User: The target is AsCystatin from Austrelaps superbus: IPGGLSPRSVTDPDVQEAAEFAVQEYNALSANAYYYKQLRIVEAQSQVVTGAKYYLTMELMKTKCAKTTGKPKVYKEIQNCELPPKAQQEKLTCRFQVWSCPWLQKIELTKMSCN

The starting minibinder is: MTKAEVLDKLRLGVHFHGTNSRILKKTVGLLRDAIRRGDRRRARELHDRAFHDLADVEEDIREIRELLEELRRMQ

Folding the sequences together gives this model.
Amino acid sequence: IPGGLSPRSVTDPDVQEAAEFAVQEYNALSANAYYYKQLRIVEAQSQVVTGAKYYLTMELMKTKCAKTTGKPKVYKEIQNCELPPKAQQEKLTCRFQVWSCPWLQKIELTKMSCN
Amino acid sequence: MTKAEVLDKLRLGVHFHGTNSRILKKTVGLLRDAIRRGDRRRARELHDRAFHDLADVEEDIREIRELLEELRRMQ
């Protein structure tokens, strides 16, 4: 199979780190006025490249935290945001590609697609 | 899709194209260094990786082209 994609456990620390970065980058790039937090990682795969490339399918949820002009929230702060009442809850399913090369001290979101 | 949605997807597509181009540039730099020091195994590995990185850039361009064509149809 081209690409050499390997299934990964969603509880793998490297997968968790990539997912946390993806959530932060989603919120930084998104035009939404509110932060979206991680609900769960649905699926994870990785590929050996210069470093590693992670392919993540994740569910995110709109929170009550509005984005401000101040310092952006980091992952833990985003995850502490309260959810709106159930009638207003908006779930997104997103696919992320994250490139990680620890020896170059680089991590980048290389693709993002949400339903 | 609305015109606003196409424009937002174009913004994101161009953003990811920039990211993937920087990754390819880094891989090519590493490949050049490996070739110059005679590290043939590393150079072959990096050559293969450069093609992989290039495929990502090509996909970004394809997506941007499709969105531009869609936008033209809306005008």

All structures and effects on binding here are computed, not measured.

The first candidate is F16Q. Phe16, on the binder's first helix, rests against the target's Leu29 and the strand from Leu109 to Met112. What happens?

Advisor: The swap is predicted to destabilize the complex severely. No reliable bound arrangement emerges, so Gln16's contacts are unknown. A polar amide probably cannot replace the ring's broad nonpolar surface. The starting sequence remains the working design.

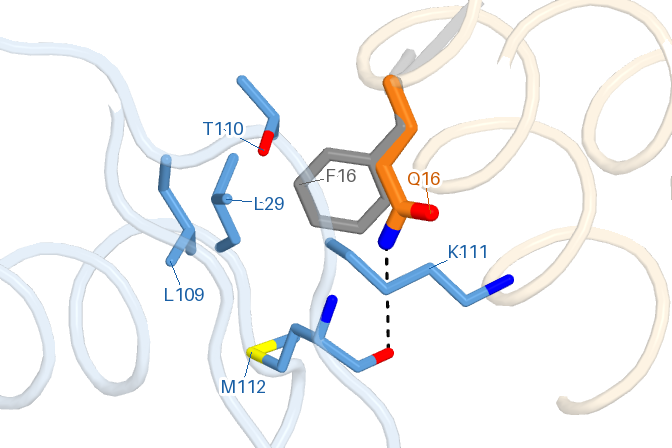
F16Q, with the old side chain gray, the new one orange, and target Leu29 and Leu109 to Met112 blue. Throughout, dashed lines are the polar contacts of just the one model drawn; the text counts only contacts that most of the models share.

User: How about T19N? Binder Thr19 touches the target's Glu108 and Thr110.

Advisor: It is predicted to be deleterious. Asn19 still meets Glu108 and hydrogen-bonds to the target's Leu109 backbone, but leaves Thr110, while binder Glu63 loses its salt bridge to target Lys111. The new bond apparently does not cover such losses.

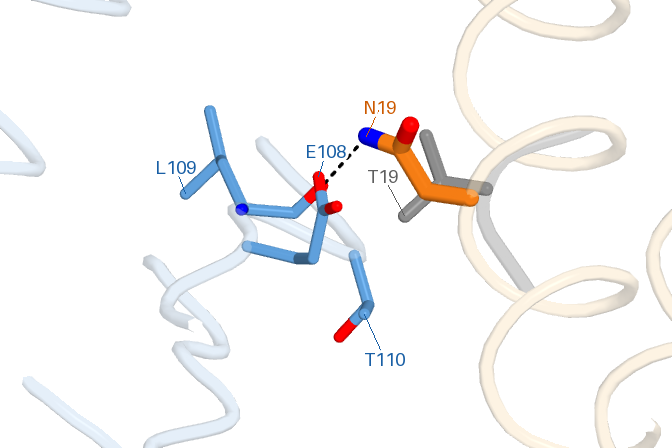
T19N beside target Glu108, Leu109 and Thr110.

User: On the binder's second helix, Asp56 forms a salt bridge with target Lys53. What does D56W do?

Advisor: This swap is predicted to be harmful. Trp56 lies against the target's Val49, Lys53 and Trp99, but cannot pair with lysine's charge as aspartate does. That pairing may be worth more than the added surface.

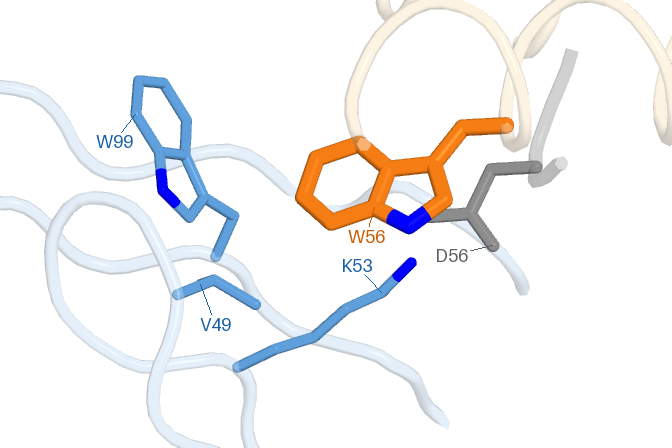
D56W with target Val49, Lys53 and Trp99.

User: And H52Y? Binder His52 hydrogen-bonds to target Gln47.

Advisor: The predicted effect is neutral, so histidine stays. Tyr52 reaches the target's Pro2 and Gly3 and hydrogen-bonds to their backbone, seemingly an even trade.

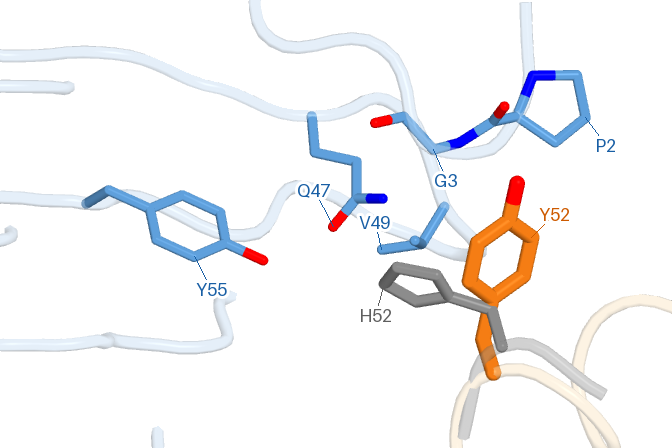
H52Y among target Pro2, Gly3, Gln47, Val49 and Tyr55.

User: Binder Asp8 only grazes target Ala31. How does D8E fare?

Advisor: It is predicted to destabilize the complex. Glu8 brushes the target's Leu29 and Ala31, which hardly explains the result. Among shifts elsewhere, binder Glu59 loses its salt bridge to target Lys111, a possible contributor.

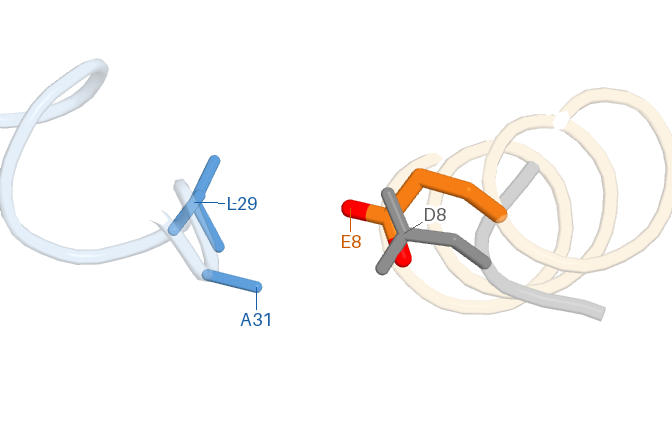
D8E near target Leu29 and Ala31.

User: What about L12M, where binder Leu12 sits against target Met112?

Advisor: The prediction is that it is probably harmful. Met12 keeps that contact and adds target Leu29, while binder Arg22 loses its salt bridge to target Glu108. That loss, or the cost of ordering a flexible methionine, could be responsible.

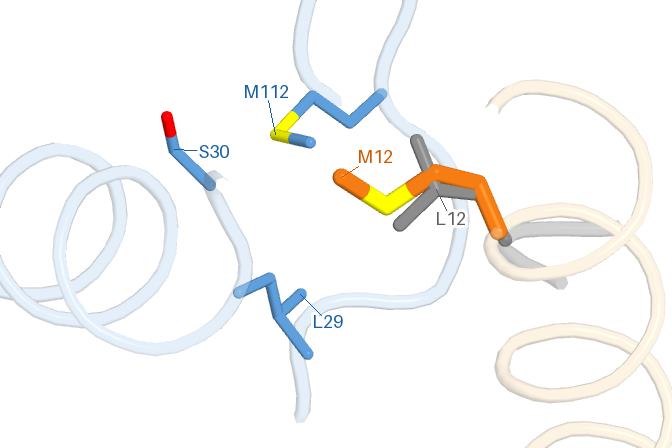
L12M with target Leu29, Ser30 and Met112.

User: Binder Asn20 scarcely reaches target Thr110. What comes of N20L?

Advisor: It is predicted to be harmless, but offers no gain and is not kept. Leu20 settles against Thr110 as binder Thr19 loses touch with it, so one contact may simply replace another.

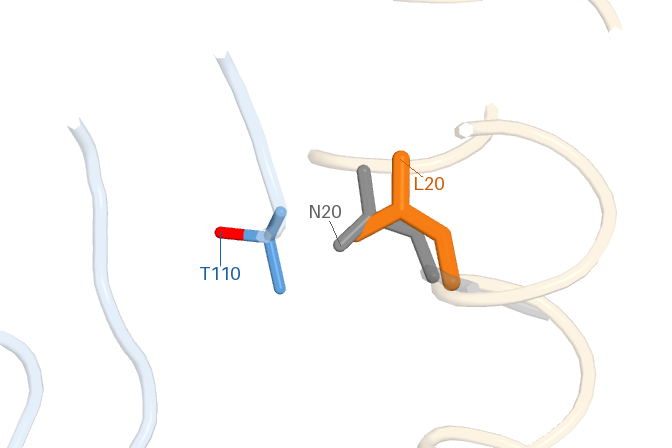
N20L next to target Thr110.

User: Next is R11L. Binder Arg11 hydrogen-bonds to the backbone of target Leu29.

Advisor: This candidate is predicted to be strongly deleterious. Leu11 finds no lasting partner on the target. Its side chain is shorter and cannot donate a hydrogen bond, which suggests that arginine anchors this end of the helix.

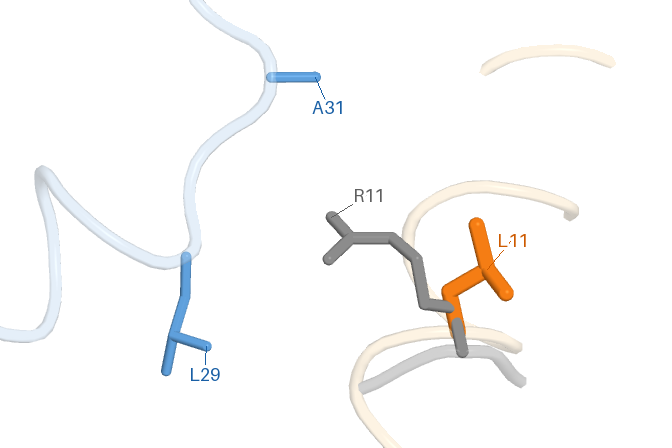
R11L near target Leu29 and Ala31.

User: Binder Asp53 has no consistent contact with the target. What about D53F?

Advisor: The swap is predicted to stabilize the complex, and it enters the working design. Phe53 lies against the target's Val49 and Trp99, and neighboring binder His52 gains a hydrogen bond to target Lys53. The ring likely covers a hydrophobic patch poorly suited to a charged aspartate.

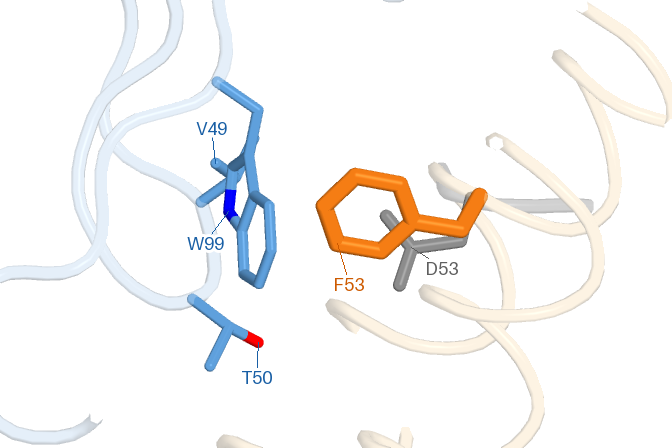
D53F with target Val49, Thr50 and Trp99.

User: Binder His52 now touches target Val49 as well as bonding to Lys53. How does H52L compare?

Advisor: It is predicted to be neutral and is set aside. Leu52 meets target Pro2 instead. Since tyrosine is also tolerated, this position seems able to exchange partners at little cost.

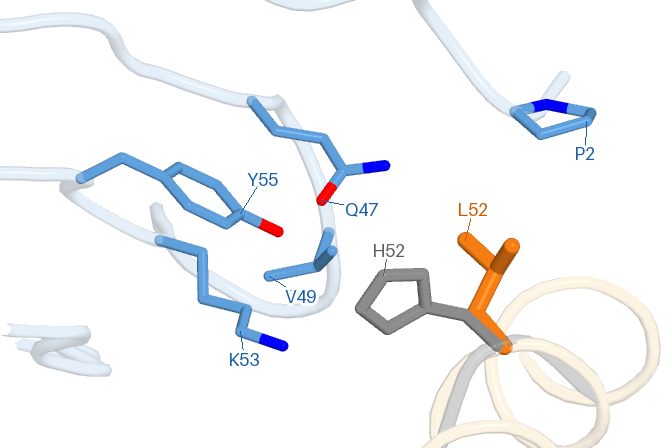
H52L among target Pro2, Gln47, Val49, Lys53 and Tyr55.

User: Back at binder Leu12, against target Met112, what does L12F do?

Advisor: Predicted stability is about unchanged, so leucine stays. Phe12 spans the target's Leu29 and Met112. Binder Lys9 and Asn20 gain hydrogen bonds to the target's backbone, while binder Thr19 and Lys26 lose contacts, and these changes may cancel.

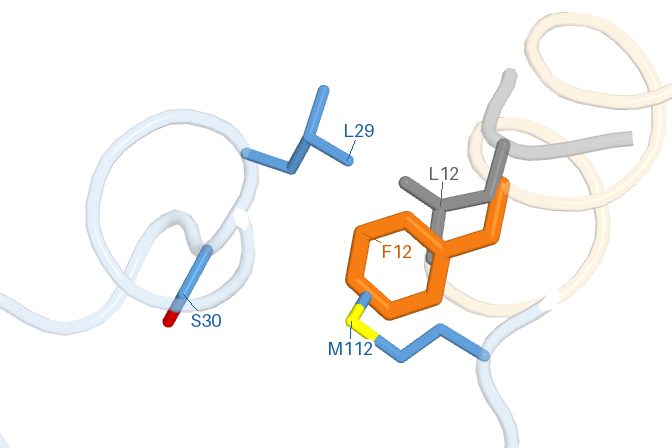
L12F beside target Leu29, Ser30 and Met112.

User: K26D reverses a charge where binder Lys26 leans on target Leu104. What follows?

Advisor: It is predicted to be beneficial and joins D53F in the working design. Asp26 only skims target Lys106, but a negative charge plausibly suits that neighbor better than another lysine. New contacts from binder Ile23 to target Glu108 and binder Glu45 to target Thr50 may also contribute.

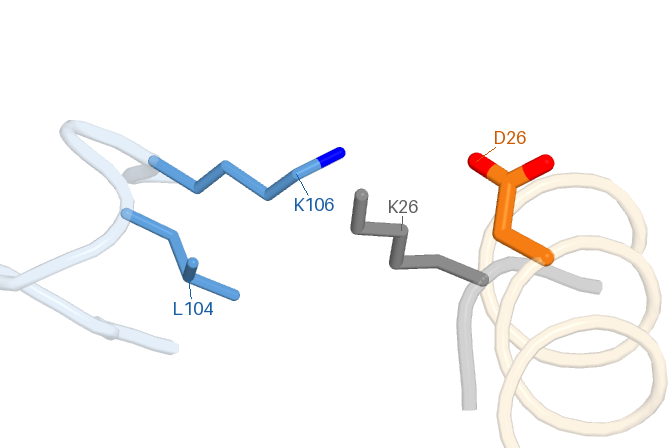
K26D with target Leu104 and Lys106.

User: And N20T, with binder Asn20 still just brushing target Thr110?

Advisor: The prediction is neutral, and the working design keeps asparagine. Thr20 makes fuller contact with Thr110, and nothing else shifts. As with leucine, closer packing here appears to add little.

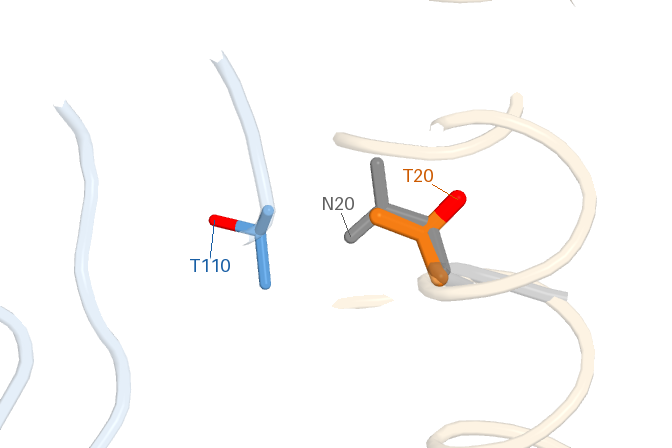
N20T next to target Thr110.

User: Binder Arg49 lies across the target's Val49, Thr50 and Trp99 and hydrogen-bonds to the Thr50 backbone. What does R49L do?

Advisor: This swap is predicted to be helpful and is carried forward. Binder Leu49 touches the same residues without the hydrogen bond. Binder Leu30 also reaches target Leu104, and binder Arg42 meets target Trp103. Leucine probably covers this largely nonpolar surface without the cost of partly burying a charge.

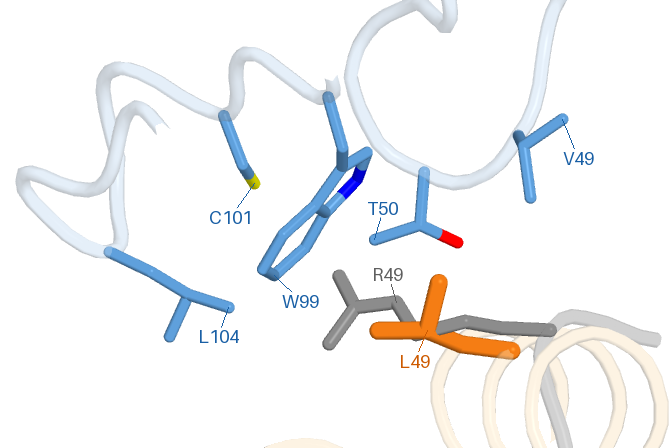
R49L among target Val49, Thr50, Trp99, Cys101 and Leu104.

User: What if L12V shortens binder Leu12, which still contacts target Met112?

Advisor: It is predicted to be harmless, with no advantage to carry forward. Val12 touches the target's Leu29 and Met112. Methionine and phenylalanine do too, so reaching Leu29 from here seems insufficient to improve the design.

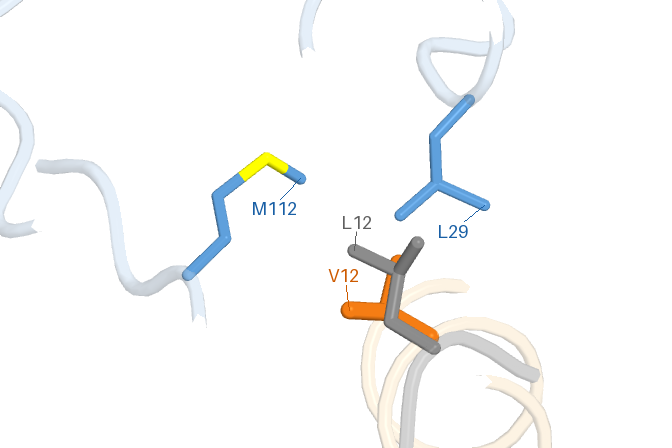
L12V with target Leu29 and Met112.

User: Binder Arg42 now rests on target Trp103. How does R42L fare?

Advisor: The swap is predicted to be neutral, so arginine remains. Leu42 also rests on Trp103, suggesting that either side chain offers the ring adequate surface.

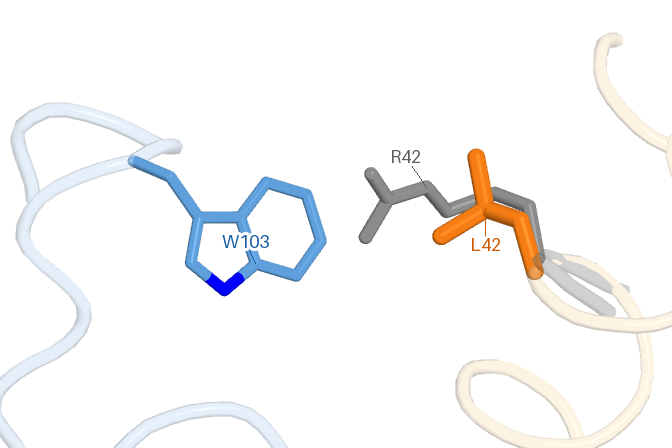
R42L beside target Trp103.

User: Which design is best overall?

Advisor: The working design with D53F, K26D and R49L, which together are predicted to stabilize the complex greatly relative to the start. Its sequence is: MTKAEVLDKLRLGVHFHGTNSRILKDTVGLLRDAIRRGDRRRARELHDLAFHFLADVEEDIREIRELLEELRRMQ

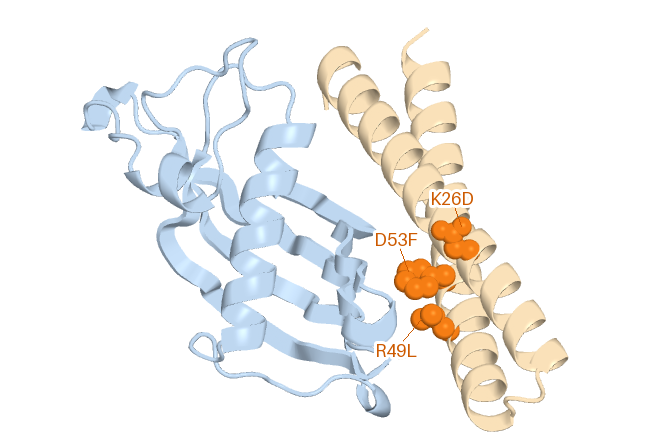
The whole final complex, with the target pale blue, the binder pale orange and side chains that differ from the start as orange spheres.

User: What does this target want from a binder?

Advisor: On the binder's first helix, the predictions favor an aromatic ring at 16, covering target Leu29 and the strand from Leu109 to Met112, and a long hydrogen-bond donor at 11, reaching the Leu29 backbone. On the second, they favor hydrophobic side chains at 49 and 53, around the target's Val49 and Trp99.

They also favor complementary charges. In the confidently modelled final interface, binder Asp26, Asp56 and Glu63 pair with target Lys106, Lys53 and Lys111 respectively, and binder Arg22 pairs with target Glu108, although no swap tests 22 or 63 directly.

Binder positions 20, 42 and 52 look tolerant, and 12 accepts valine or phenylalanine, though probably not methionine. The predictions argue against glutamine at 16, leucine at 11, tryptophan at 56 and lysine at 26, and they prefer Thr19 to asparagine and Asp8 to glutamate. Added hydrophobic surface is favored where it covers the patch around target Trp99, but not where it displaces the polar links made by binder Arg11 and Asp56.